The target was a head-tail connector protein from Bacteroides. Its binding site spanned several helices and adjoining loops, where exposed nonpolar side chains lay among charged ones.

Target sequence: MSELRVVTLDELKAQMRVDFEDEDDIITLYGSAAEDAIIEGTHRTLDELKRMGYAEKNGGSQEGELFPDRLKLAILILAAHNYRNREPVASVAQNSVPYSLEVYCKPYRKLTDREV

Starting minibinder, 70 residues: SKKMKRIIKQPKLIIQTIFDDIEAYKQIKIDGKKYGLSEKEVKKFQKSVIKSLPFILKEQLKDLEEILNQ

Here is the predicted structure of the unmutated complex.
Amino acid sequence: MSELRVVTLDELKAQMRVDFEDEDDIITLYGSAAEDAIIEGTHRTLDELKRMGYAEKNGGSQEGELFPDRLKLAILILAAHNYRNREPVASVAQNSVPYSLEVYCKPYRKLTDREV
Amino acid sequence: SKKMKRIIKQPKLIIQTIFDDIEAYKQIKIDGKKYGLSEKEVKKFQKSVIKSLPFILKEQLKDLEEILNQ
Repeated sequence: MSELRVVTLDELKAQMRVDFEDEDDIITLYGSAAEDAIIEGTHRTLDELKRMGYAEKNGGSQEGELFPDRLKLAILILAAHNYRNREPVASVAQNSVPYSLEVYCKPYRKLTDREV
Repeated sequence: SKKMKRIIKQPKLIIQTIFDDIEAYKQIKIDGKKYGLSEKEVKKFQKSVIKSLPFILKEQLKDLEEILNQ
């Protein structure tokens, strides 16, 4: 079973407006797939993103870890969107981030020379 | 040269980040209505977008510095 690295099951259920437990396993899979899609779209590691998020809230400090707020929002929106539209979980993990959510993620993308 | 063309592209991407951040600011209000975020939550996320920009740009400049030092 995939594990959540950023959002909680309670946060996912709140975003989806679900108050029952029958679908906890599948909701976790939607959440995990959304986390993968958003994090992979930045071309940065989870640890890198957490340092960036911490710095944003703590005057540039690199001493802690906190996932960036807007990326967490993007994860929750994506997971809830796909849950409501009954998208296959494997499709969510493999799909590019929808354009409306890309504006949240693009600023976090790692710049590379693309030859290595 | 081919390397110089890639390097020249990077400042354009950094400037585009400022525009993308402005679009993210606008999009949070749209998504707030669409996905049921409270006015307080929308303001929180919009403030976060503004506050984050200098630190995002700093990371992109580090990325560029790494490219130039290769």

The binder's first helix ran past target Leu111, Pro107, Val103, Tyr104 and Ile77. Its second helix met target Asp69, Arg70, Glu56 and Met52 before reaching the loop around Lys110. Every structure and outcome here reflects how a predictive model saw the interface, and none was measured in a laboratory.

The first step, E59Q in the binder's second helix, ranked about the same as the starting design. Glutamine lay against target Met52 just as glutamate had, so that contact did not appear to need a charge. The change was set aside, and the starting design remained the parent sequence, the best so far and the basis for the next change.

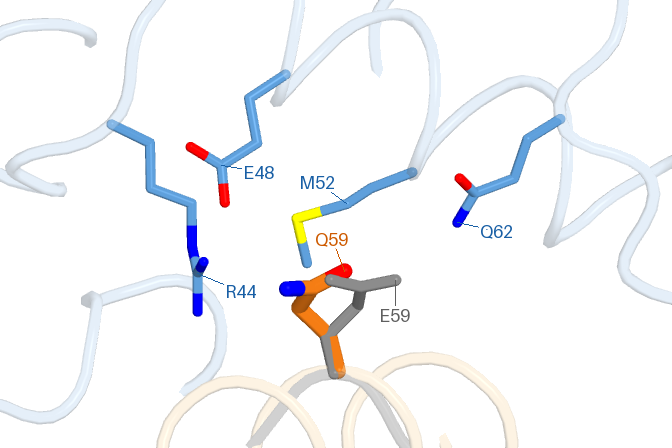
Binder change E59Q, with the old side chain in gray, the new one in orange, and target Arg44, Glu48, Met52 and Gln62 in blue. In every panel, a dashed line is a polar contact in that particular model; a bond that most other predictions lack is treated as absent in the text.

F45L, also in the second helix, gave a better predicted binder. Phenylalanine had rested on target Asp69 and Leu73, whereas leucine kept only the contact with Asp69. A smaller nonpolar side chain may have fitted more easily here, although no new contact accounted for the gain. Leu45 became part of the parent sequence.

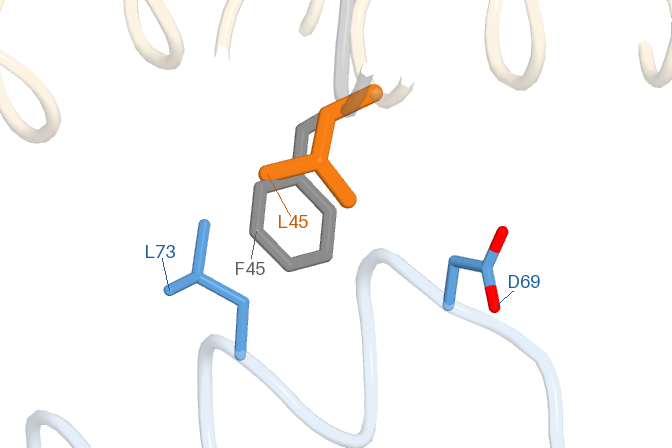
Binder change F45L beside target Asp69 and Leu73.

E66K, near the end of the second helix, left the ranking essentially unchanged. Reversing the charge removed a salt bridge to target Lys110, and the new lysine found no stable partner. Binder Asp63 lost its own bridge to Lys110 too, suggesting that pairing with this target residue was worth little. The parent sequence kept Glu66.

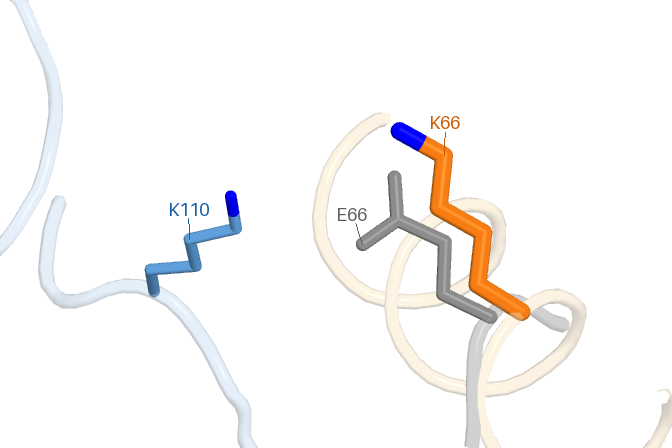
Binder change E66K and target Lys110.

A24V/G36E, which altered the first helix and the loop after it, was computed to be strongly unfavorable. Binder Ala24 had sat against target Tyr104, and binder Gly36 had grazed target Arg17. The variant could not be placed reliably on the target, so its contacts offered no explanation. Glycine allows backbone turns that glutamate adopts poorly, making loop strain one possibility, but this step did not separate the changes. The pair was dropped.

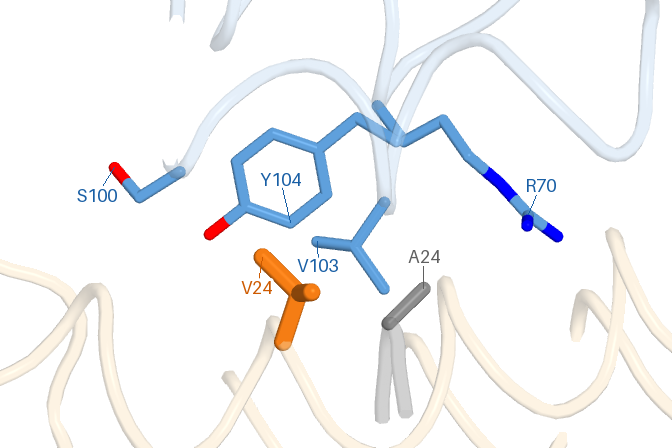
Binder change A24V, with the variant overlaid on the parent's pose, near target Arg70, Ser100, Val103 and Tyr104.

With S52Q, midway along the second helix, the design ranked far worse. Serine had touched target Glu56 and hydrogen-bonded to Arg70. Glutamine formed hydrogen bonds to target Glu56, Arg70 and Tyr108, while binder Ser48 lost its bond to target Asp69. These contacts did not explain so large a drop. The longer side chain may have been costly to confine and strip of water, whatever bonds it made. Ser52 stayed in the binder.

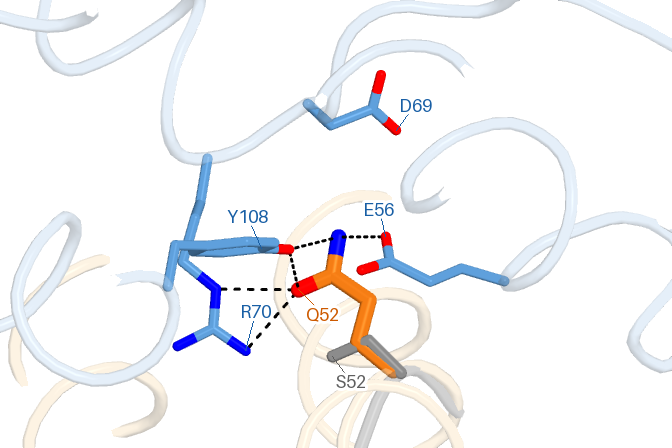
Binder change S52Q among target Glu56, Asp69, Arg70 and Tyr108.

D21N/A24V, both in the first helix, outperformed the parent sequence in silico. Binder Asn21 replaced a salt bridge to target Arg70 with a neutral hydrogen bond. Where alanine had reached only target Tyr104, Val24 nestled among Arg70, Val103, Tyr104 and Pro107. Fuller nonpolar packing was a plausible source of the gain, but neither change was tested alone. Valine was evidently acceptable in this setting, which pointed to G36E, or to valine alongside binder Asp21, as the earlier difficulty. Both changes were carried forward.

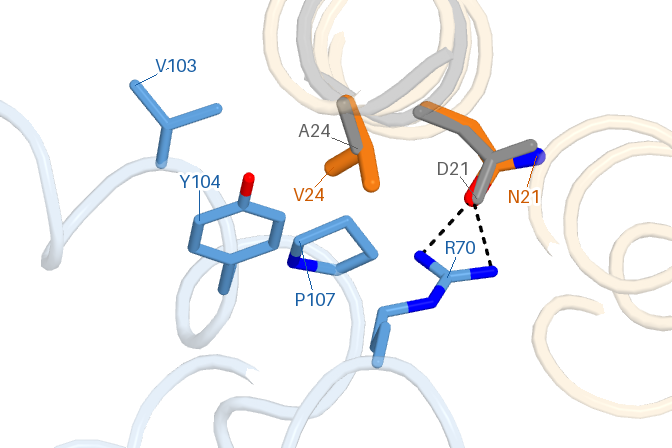
Binder changes D21N/A24V with target Arg70, Val103, Tyr104 and Pro107.

The next step, D31N/F55Q, changed a residue in each helix and produced a poorer predicted binder. Binder Asp31 had contacted target Ile77 and hydrogen-bonded to Tyr104, but asparagine held no lasting contact. Binder Phe55 had covered target Glu56, Gly59 and Gly60, whereas glutamine touched Ala55 and Glu56. Glycines leave backbone exposed for a flat ring to lie on, so either loss could have mattered. Neither change was kept.

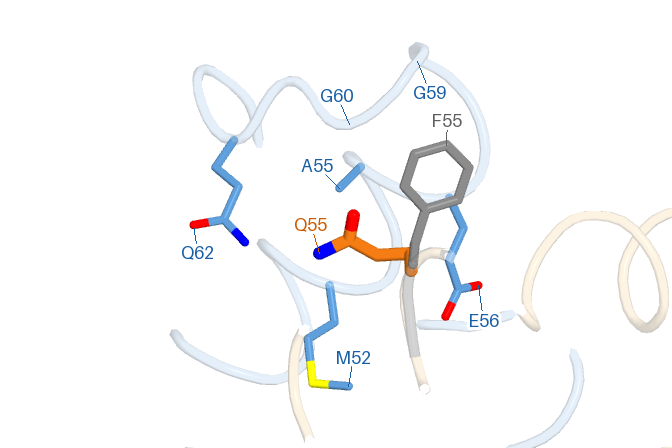
Binder change F55Q near target Ala55, Glu56, Gly59 and Gly60.

L13A, in the first helix, made no clear difference in silico. Leucine had leaned on target Leu111, Glu115 and Val116, while alanine only brushed Leu111 and Val116. This side chain's packing against the target's tail therefore seemed dispensable. The parent sequence stood.

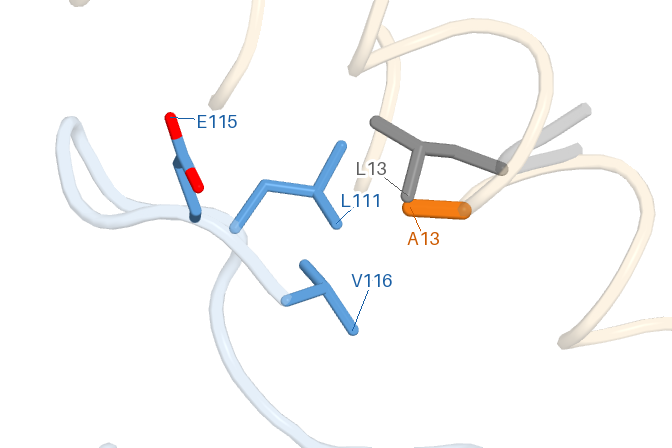
Binder change L13A with target Leu111, Glu115 and Val116.

D31K, late in the first helix, was expected to give a much weaker binder. Like asparagine before it, lysine lost the contacts with target Ile77 and Tyr104, including the hydrogen bond. Once again, binder Gln27 stopped packing against target Tyr104, and binder Val24 came away from target Pro107. Because this change came alone, it argued more directly for keeping Asp31, whose short carboxylate was probably well placed to accept a bond from the tyrosine hydroxyl. The lysine was rejected.

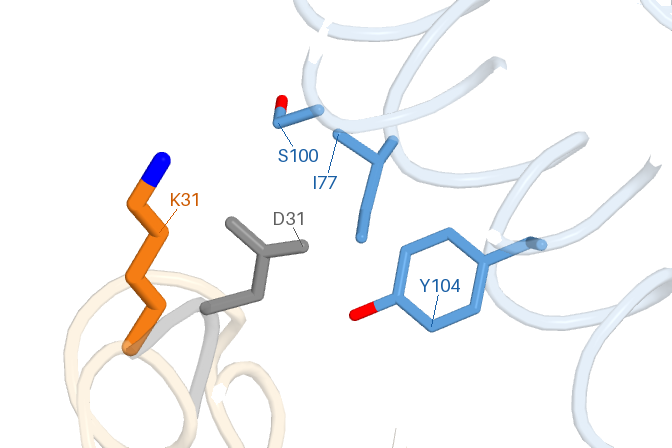
Binder change D31K near target Ile77, Ser100 and Tyr104.

V49T, in the second helix, ranked level with the parent sequence. Threonine has valine's branched shape with a hydroxyl in place of a methyl, and it only skimmed target Arg70, which valine had pressed against. Farther away, binder Arg6 lost its salt bridge to target Asp113. Neither loss carried an evident cost, and the binder retained Val49.

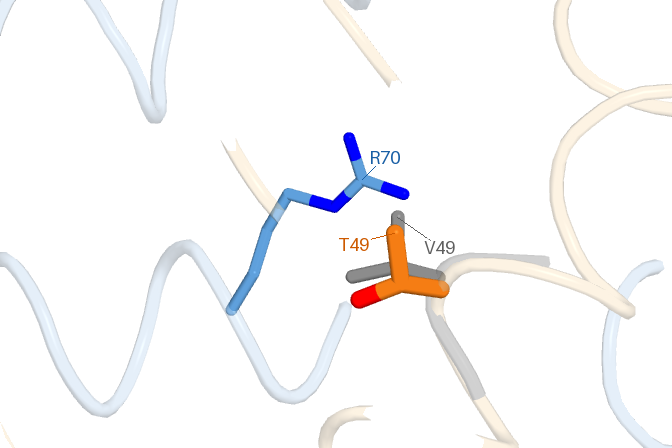
Binder change V49T beside target Arg70.

R6E, near the binder's amino terminus, was computed to be unfavorable. Arginine had formed a salt bridge with target Asp113, whereas glutamate made only glancing contact with Arg114. That bridge had disappeared harmlessly in the previous step, so the likelier problem was a negative charge brought near the acidic target residues Asp113 and Glu115. The change was discarded.

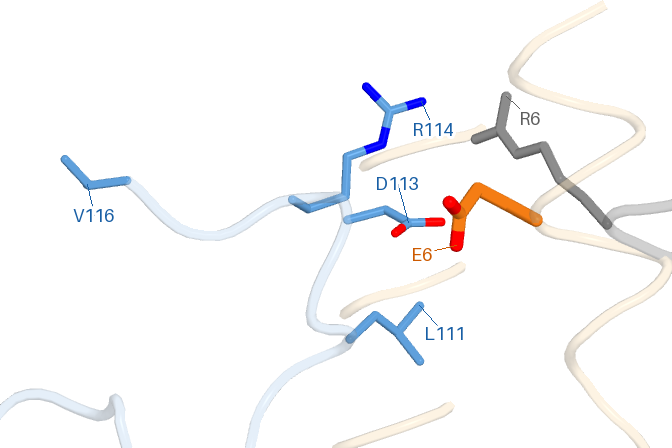
Binder change R6E with target Leu111, Asp113, Arg114 and Val116.

L45K, in the second helix, underperformed in silico. Leucine's packing against target Asp69 was lost, and lysine formed no salt bridge with that aspartate, merely grazing Leu73. Binder Asp20 also parted from target Lys106 and Pro107, and new polar contacts elsewhere did not make up the difference. Together with F45L, this suggested that the position suited a medium-sized nonpolar residue despite the nearby acid. The parent sequence kept Leu45.

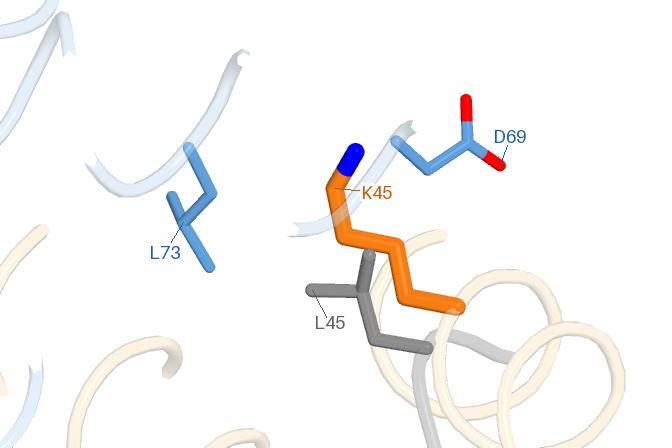
Binder change L45K beside target Asp69 and Leu73.

K9L, early in the first helix, was computed to be neutral. Lysine had touched target Val116 and hydrogen-bonded to the backbone of Glu115. Leucine preserved the Val116 contact, but its side chain could not make the bond. A more hydrophobic residue at this edge brought no apparent benefit and was not adopted.

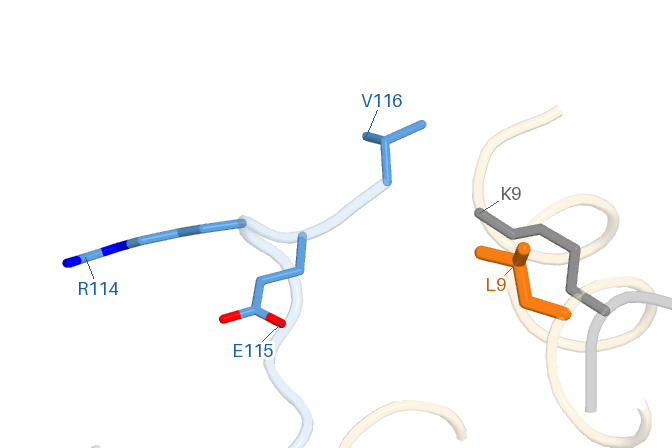
Binder change K9L with target Arg114, Glu115 and Val116.

E59Q was then tried again, on a parent sequence now carrying D21N/A24V/F45L, and it ranked better. Both side chains still lay against target Met52. The differences were elsewhere: binder Gln60 gained a hydrogen bond to the backbone of target Arg109, while binder Arg6, Leu13 and Thr17 lost contacts with target Asp113, Val116 and Pro107, respectively. The binder may have settled a little differently, though the contacts left the cause uncertain. Gln59 was carried forward, its value apparently depending on the sequence around it.

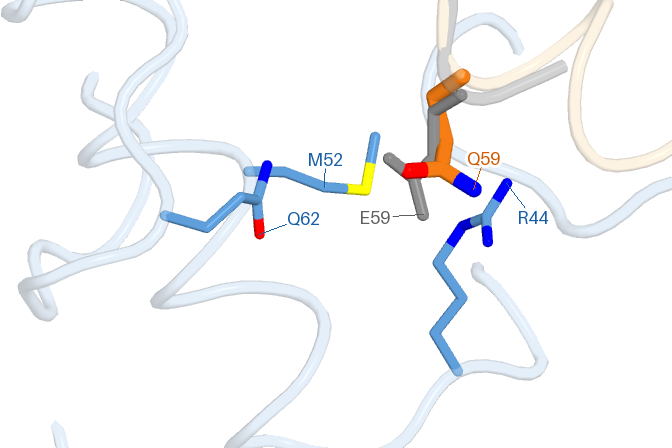
Binder change E59Q near target Arg44, Met52 and Gln62.

L13I, in the first helix, yielded a comparable predicted binder. Leucine by now made only marginal contact with target Leu111, and isoleucine sat more firmly against it. As with alanine, the extent of packing at this position seemed to matter little, and the parent sequence was unchanged.

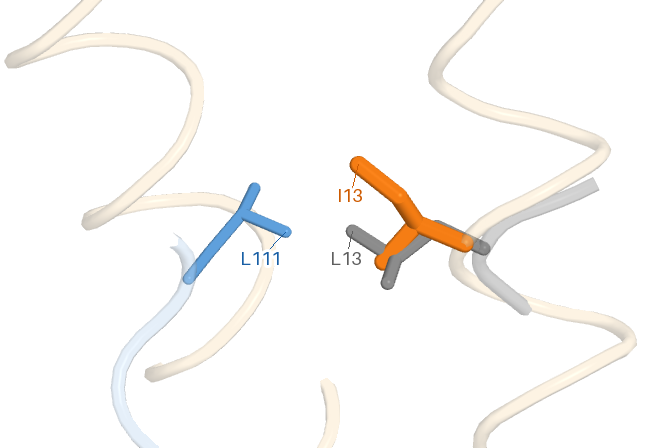
Binder change L13I beside target Leu111.

L68I, near the binder's carboxyl terminus, ranked neither better nor worse. Leucine had scarcely reached target Val116, and isoleucine made no persistent contact, as might be expected at the fringe of the interface. The change was not kept.

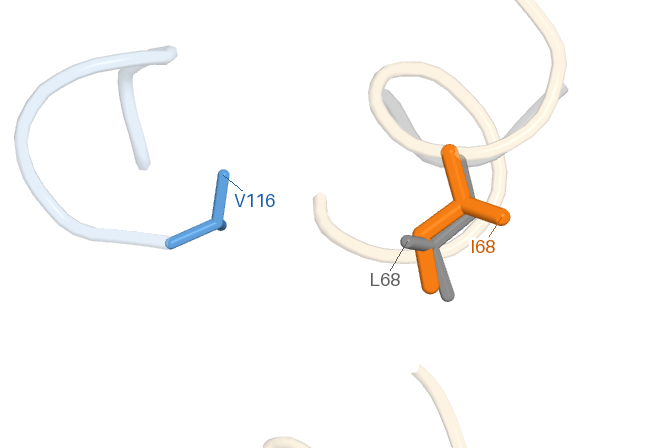
Binder change L68I and target Val116.

The best design overall carried D21N/A24V/F45L/E59Q. It ranked far better than the starting design, and its interface was predicted with confidence.

Final sequence: SKKMKRIIKQPKLIIQTIFDNIEVYKQIKIDGKKYGLSEKEVKKLQKSVIKSLPFILKQQLKDLEEILNQ

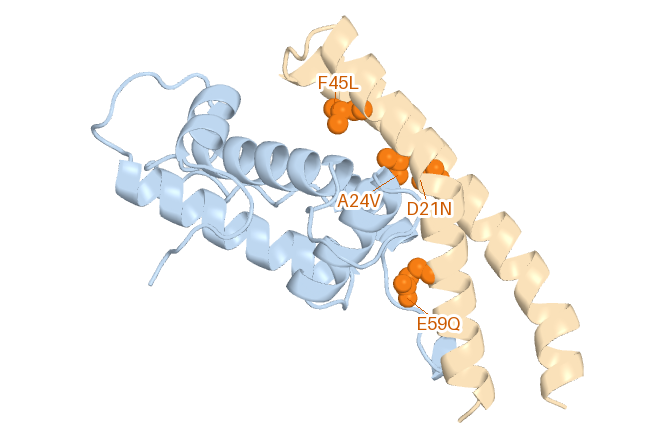
The whole final complex, with the target in pale blue, the binder in pale orange, and the side chains changed by D21N/A24V/F45L/E59Q as orange spheres.

Along the binder's first helix, the predictions favored covering the target patch of Val103, Tyr104 and Pro107. Compact, nonpolar Val24 did this, with Asn21 hydrogen-bonding to target Arg70 and with Gln27 and Ile28 lying against target Tyr104. Binder position 31 was best served by aspartate, bonded to that same tyrosine. Along the second helix, they favored a medium aliphatic residue at 45, a small polar one at 52 and, once the other changes were present, neutral glutamine at 59. An aromatic ring at 55 over target Gly59 and Gly60 also looked worth keeping, though it was never changed alone. Binder Gln60 and Asp63 bonded to the target's backbone, and Leu64 and Ile67 covered target Leu111, but these positions went untested.

The predictions disfavored lysine at binder positions 31 and 45, glutamine at 52, glutamate at 6, and the pairs A24V/G36E and D31N/F55Q. They were indifferent to the changes tried at 9, 13, 49, 66 and 68. Overall, they favored side chains that fitted the center of the site, and an added hydrogen bond or a nearby opposite charge was not enough to improve a design.